Designing a nanobody against an Aquitalea cupin domain-containing protein

Target sequence: MTSITHFSKTVTPVEDRPRADRLLQGNPLRHTWTHYETTDQLLSCGVWACGTGAWRIQFADDKHEFFCVIEGLVRLHDEAGGVVEVGAGEAAVIPAGFVGVFEVVAPVKKYFVVCQMPDRSAA

Starting nanobody, the binder: QVQLVETGGGLVQAGGSLRLSCATSGFTSGIPYAGWYRQAPGKERELVASILRETNYYYADSVKGRFTISRDNAKNTISLEMNSLKPDDTAVYYCNIVLISDLGKGNWGQGTQVTVSS

A model of the two together, with the target as the first chain:
């Protein structure tokens, strides 16, 4: 039976830090609560928290992330030197293939949805 | 296309000073990121100091107050001034000057060895 997943359920978070070869500022501790994930792992959702810092990101060609900031402030730096800030109550999408920097300006907590969208030209 | 050359390493007594330099080739725009990293034998590479854009400086706790990162836009170089050196600072030091457009294509140089004797 398919049912609704509420994020109030207790989930043990995964703790990590950015990889040293991607780390640009700080050495923040990150927590990921994955509340929902499809069996094929094409969709995962949850809550993420992170202290201040910055690291390089490169999204796979089929990976998209929606997120909504609950508290704190992030900056996303793109290849052209552009900057997008996302603060509490705001949302953004990191699209597939994105290359840039994820910066946590103030300790952040966000809802996230990560989606892998394979090529629609099914062969 | 961007090449990184680290220089300035050497053997120094504890309490001494060294100044590392990192030169780049193939670009003339402002540098959005500059970082110094180090790797001791058997350890992971760690971030030592960095500048993100023009205002966000970072120093690892182990070097704060002793090391100073700076940039020279006229010479297109990034420097790490290291004072009050300790044996624990012994490592190969690497720079990373990443233009946003070159993320994911960045190369590490061969690094420069710093050896601090007691």
């Amino acid at each position: 039976m398919t049912s609704i997943t509420h994020f109030s359920k207790t989930v043990t978070p995964v703790e990590d830090r950015p990889r040293a070869d991607r780390l640009l500022q700080g050495n923040p501790l990150r927590h990921t609560w994955t509340h929902y994930e499809t069996t094929d792992q094409l969709l995962s959702c949850g809550v993420w928290a992170c202290g201040t810092g910055a690291w390089r990101i490169q999204f796979a060609d089929d990976k998209h992330e929606f997120f909504c900031v609950i508290e704190g402030l992030v900056r996303l730096h793109d290849e052209a030197g552009g900057v997008v800030e996302v603060g509490a109550g705001e949302a953004a999408v990191i699209p597939a293939g994105f290359v840039g920097v994820f910066e946590v300006v103030a300790p952040v907590k966000k809802y996230f949805v990560v989606c892998q969208m394979p090529d629609r030209s099914a062969a | 296309q961007v090449q990184l050359v680290e220089t300035g390493g050497g053997l120094v007594q504890a309490g001494g000073s060294l100044r590392l330099s990192c030169a780049t080739s193939g670009f003339t725009s402002g540098i959005p990121y500059a970082g110094w990293y180090r790797q001791a034998p058997g350890k992971e590479r760690e971030l030592v100091a960095s500048i993100l854009r023009e205002t966000n400086y970072y120093y690892a706790d182990s070097v704060k107050g002793r090391f100073t990162i700076s940039r020279d836009n006229a010479k297109n170089t990034i420097s790490l001034e290291m004072n009050s050196l300790k044996p624990d600072d012994t490592a190969v030091y690497y720079c990373n000057i990443v233009l946003i457009s070159d993320l994911g294509k960045g190369n590490w140089g061969q690094g420069t060895q710093v050896t601090v004797s007691s």

The site combines a target loop, L23 to N27, with strands bearing R56, H77, V101 and E103 and a second loop residue, E79. At the start, the binder meets the first loop through CDR1, CDR2 and framework residues, while its CDR3 reaches the target's E79 and V99. Numbering is sequential along each chain, not by antibody convention.

All structures and binding outcomes here are computational predictions, and none comes from an assay. Each round edits the working design, the best binder so far, and the edits stay only if it improves.

1. Which word fits the predicted binding of Y33H+G106Y, stronger or weaker? Weaker. In CDR1, histidine still touches the target's L24 but loses tyrosine's hydrogen bond to its backbone. In CDR3, glycine grazes the target's R56, whereas the new tyrosine finds no lasting partner. The binder's V98 gains contact with target R56, and its L47 loses target L24. Neither edit can be singled out, and both are dropped.

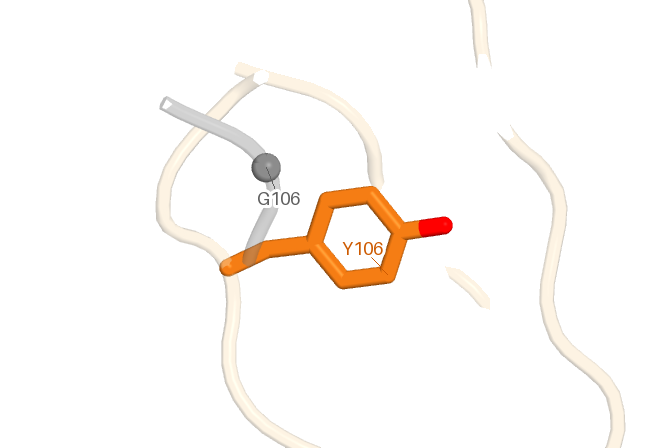
G106Y, with no target residue near enough to draw; close-ups show old side chains in gray, new ones in orange and target residues in blue. Dashes in these pictures mark polar contacts in a single prediction; some don't hold up in repeat predictions, and the text doesn't count them.

2. What happens to predicted binding with P32F+I100V? It improves, and both edits stay. CDR1's proline has no steady partner, but phenylalanine lies against the target's H77 and V101, plausibly a good surface for an aromatic ring. The shorter valine in CDR3 only brushes target E79. The pose also shifts: the binder's N56 gains a hydrogen bond to target Q25, its L52 leaves target E103, and its D102 nears the like-charged target E79.

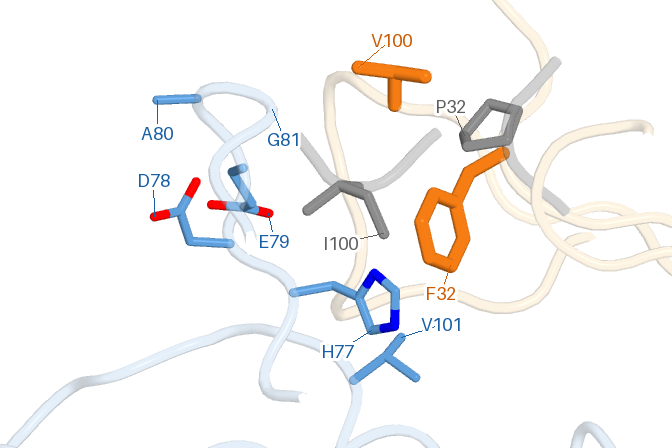
P32F+I100V beside target H77, E79 and V101.

3. If you try S50L+Y58T, what would you expect of binding? A steep predicted decline, with no reliable pose. Both positions lie in CDR2, where serine hydrogen-bonds to the target's L24 backbone and tyrosine covers its Q25 and G26. Leucine has no hydroxyl and threonine no ring, so either may loosen the hold on this loop.

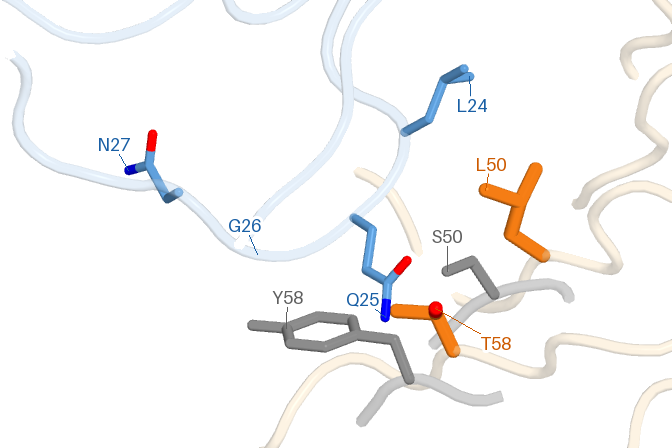
S50L+Y58T beside target L24 to N27.

4. Is R53Q+S101V predicted to bind more strongly or more weakly than the working design? More strongly, and both edits stay. In CDR2, arginine touches and hydrogen-bonds to the target's H77, which glutamine hardly reaches. CDR3 position 101 skims target E79 as either serine or valine. These contacts do not explain the gain.

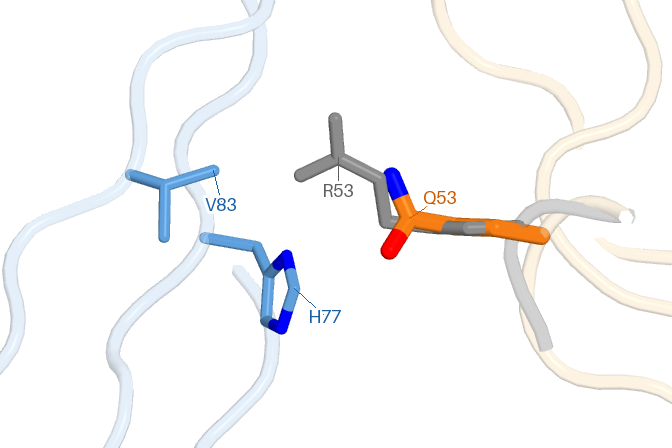
R53Q beside target H77 and V83.

5. Is stronger or weaker the word for the modelled binding of F32L+L52F? Much weaker, and the pose becomes uncertain. The swap removes the CDR1 ring from the target's H77 and V101 and puts a ring in CDR2, where leucine meets target Q25. Lost coverage, crowding or both could be responsible.

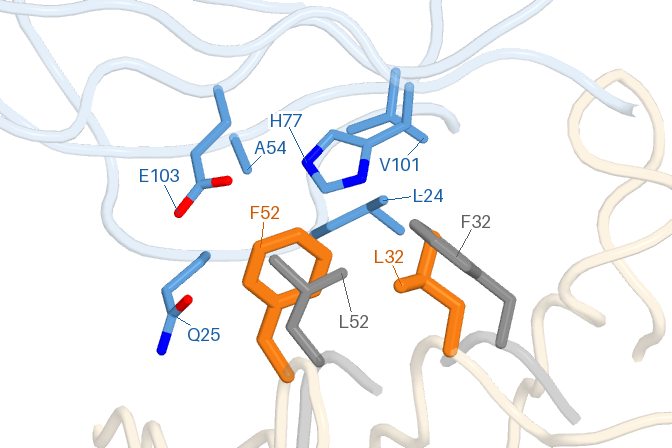
F32L+L52F beside target Q25, H77, V101 and E103.

6. How does predicted binding respond to Y33K+L103W? It gets far weaker, with no dependable pose. Lysine brings a charge to the spot where tyrosine meets the target's L24. In the working design, CDR3's leucine nestles among target H77, D78, E79 and G100, with a backbone hydrogen bond to E79. Tryptophan may be too large there, though the pairing leaves the cause open.

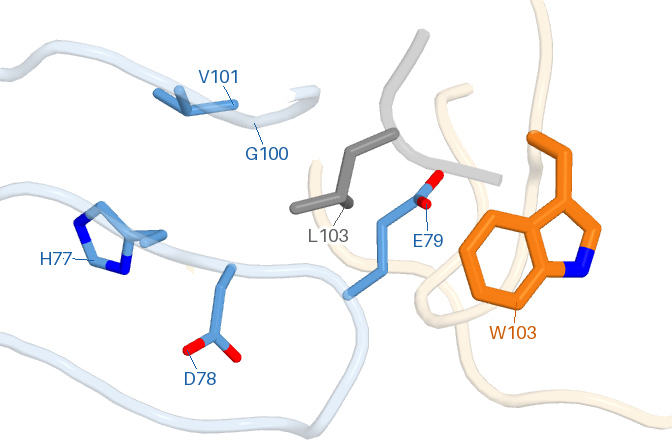
L103W, overlaid on the earlier pose, beside target H77 to E79, G100 and V101.

7. What outcome would you anticipate from Y33W+G104E? A large decline in predicted binding. Tryptophan keeps tyrosine's contacts with the target's L24. In CDR3, glutamate keeps glycine's backbone hydrogen bond to target R56, hydrogen-bonds to target Q58 and touches target V99. The binder's W108 loses target D21, but the contacts otherwise look richer and do not account for so large a drop.

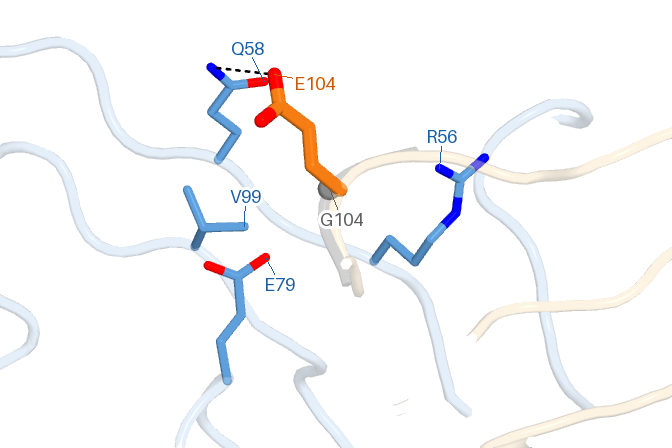
G104E beside target R56, Q58, E79 and V99.

8. Is Y33A a stronger or weaker binder than the working design in the model? Stronger, so it is kept. Alanine gives up the hydrogen bond to the target's L24 but still touches that residue, and the binder's F32 now reaches it too. The small side chain may make room for the neighboring ring. The hydrogen bond appears dispensable, so its loss alone is a poor explanation for round 1.

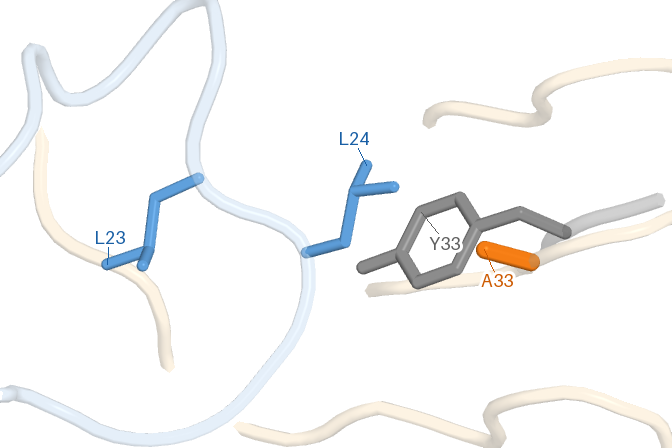
Y33A beside target L23 and L24.

9. Would you call the predicted binding of L103V+K105E stronger or weaker? Weaker. Valine keeps the target's E79, G100 and V101 but no longer reaches its H77 and D78. Binder positions 103 and 104 both lose backbone hydrogen bonds to target E79. Position 105 only grazes target R56 with either charge, so the shorter side chain at 103 is the likelier cause, though it is not tested alone.

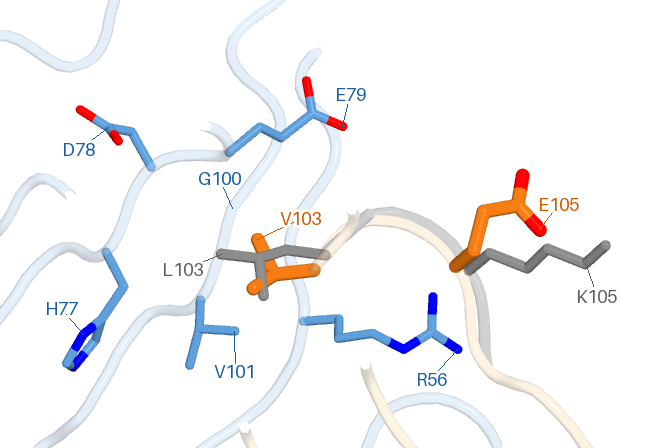
L103V+K105E beside target R56, H77 to E79, G100 and V101.

10. What becomes of computed binding with N56H+L103D? It weakens sharply, and no convincing pose emerges. CDR2's asparagine hydrogen-bonds to the target's Q25 through both backbone and side chain, a geometry histidine may not match. Aspartate replaces a nonpolar side chain with a negative one beside target D78 and E79, probably inviting repulsion.

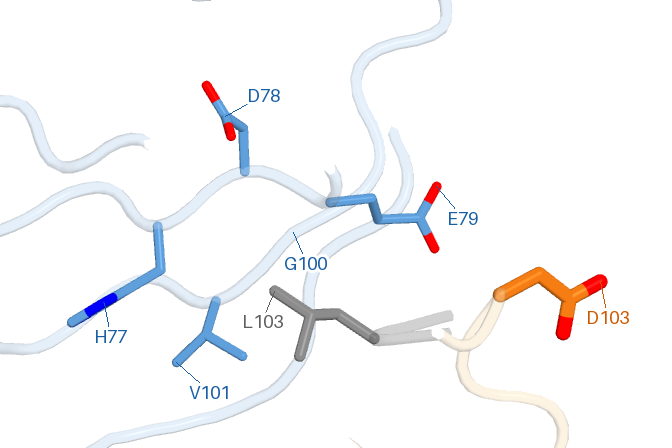
L103D, overlaid on the earlier pose, beside target H77 to E79, G100 and V101.

11. With L103A+G106V in the binder, what would you expect? A major predicted decline, without a trustworthy pose. Alanine removes most of the side chain that spans the target's H77 to E79, G100 and V101. Valine replaces a glycine at the edge of target R56 and may restrict how CDR3 bends. Their effects cannot be separated.

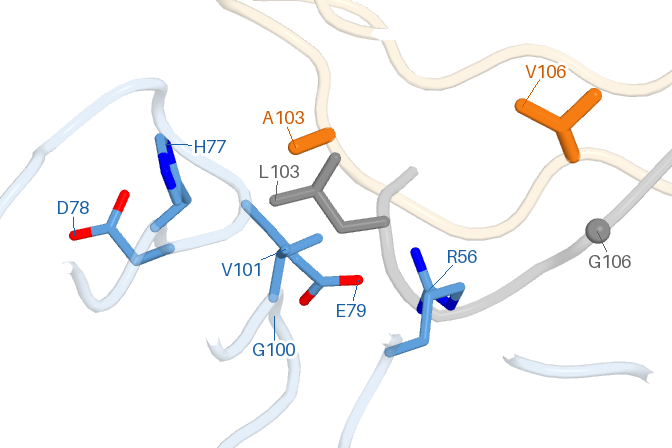
L103A+G106V beside target R56, H77 to E79, G100 and V101.

12. Compared with the working design, is F32S predicted to be stronger or weaker? Weaker. Phenylalanine bridges the target's L24, H77 and V101, while serine makes no lasting contact. The binder's Q53 gains a hydrogen bond to target H77 and its L47 regains target L24, apparently without making up the loss. This lone edit supports a role for the ring in round 2's gain.

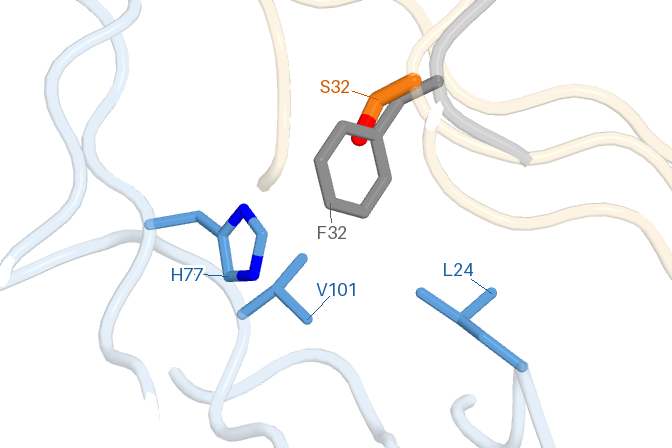
F32S beside target L24, H77 and V101.

13. Stronger or weaker: which describes the predicted binding of L103E? Far weaker, with no settled pose. This time the position changes alone. Glutamate probably suits the site poorly because it trades leucine's nonpolar contacts for a negative charge next to the target's D78 and E79.

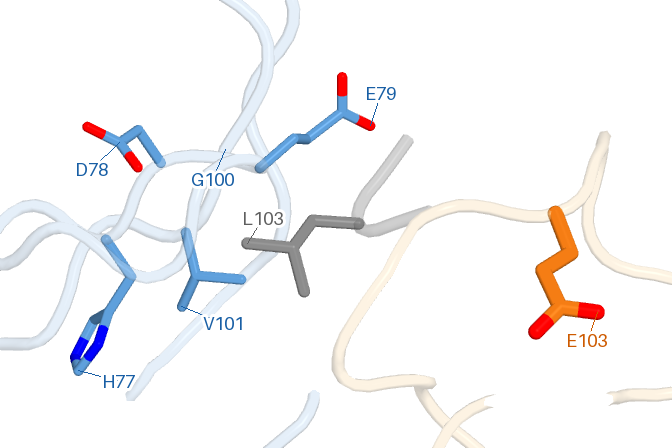
L103E, overlaid on the earlier pose, beside target H77 to E79, G100 and V101.

14. What does Y58L+G106D do to modelled binding? It gets much weaker. Leucine keeps the target's Q25 but loses its G26, while aspartate forms a salt bridge with target R56. Losing the ring or the glycine's flexibility may outweigh that bridge, but neither is tested alone.

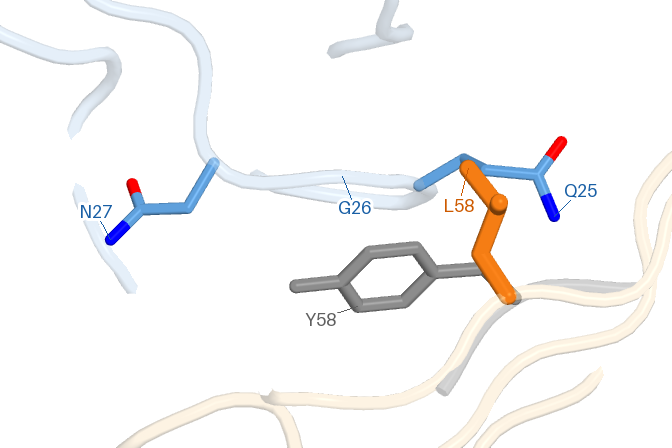
Y58L beside target Q25, G26 and N27.

15. If you try L103Y, what change in binding would you anticipate? A predicted decline. Tyrosine touches the same target residues as leucine, yet binder positions 103 and 104 lose their backbone hydrogen bonds to target E79. The larger ring may hold CDR3 slightly away from its partner.

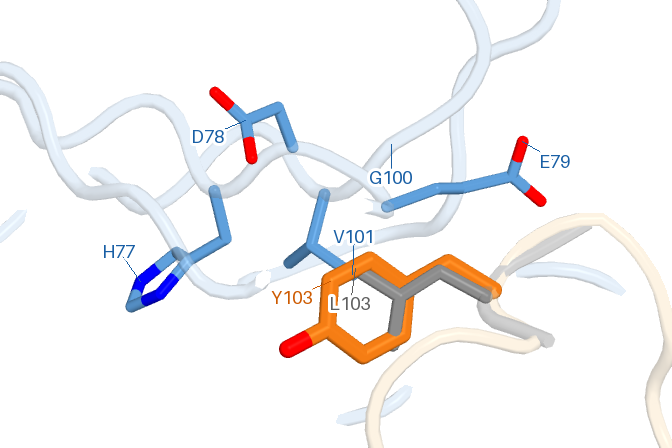
L103Y beside target H77 to E79, G100 and V101.

The best design is the one from round 8, carrying P32F+Y33A+R53Q+I100V+S101V. It is predicted to bind far better than the start, with a confidently modelled interface.

Final sequence: QVQLVETGGGLVQAGGSLRLSCATSGFTSGIFAAGWYRQAPGKERELVASILQETNYYYADSVKGRFTISRDNAKNTISLEMNSLKPDDTAVYYCNIVLVVDLGKGNWGQGTQVTVSS

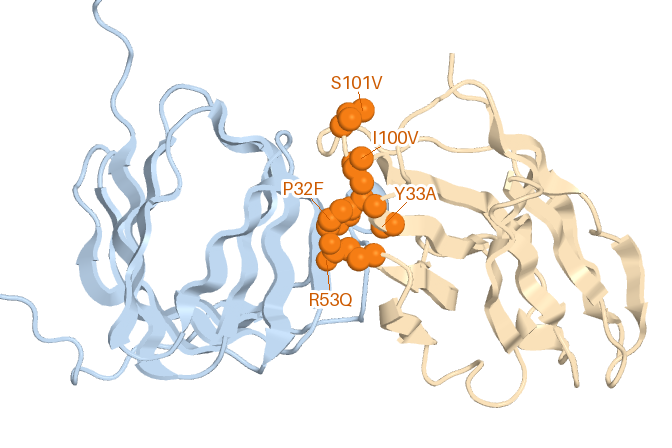
The final complex, with the target pale blue, the binder pale orange and the changed side chains as orange spheres.

The predictions favor two hydrophobic anchors on the binder. One is phenylalanine at 32, against target L24, H77 and V101, helped by a small alanine at 33. The other is leucine at 103, whose backbone joins that of the binder's G104 in hydrogen-bonding to target E79. Around the target's L23 to G26 loop, they favor retaining the binder's hydrogen-bonding Y37, S50 and N56 and the contacts of its L47, L52 and Y58, though none is tested alone.

They argue against an acidic or aromatic side chain at binder position 103, or a small polar one at 32. More tentatively, since the evidence comes from paired edits, they disfavor shrinking 103, placing large side chains at 33 and replacing the glycines at 104 and 106, even for an extra hydrogen bond or salt bridge.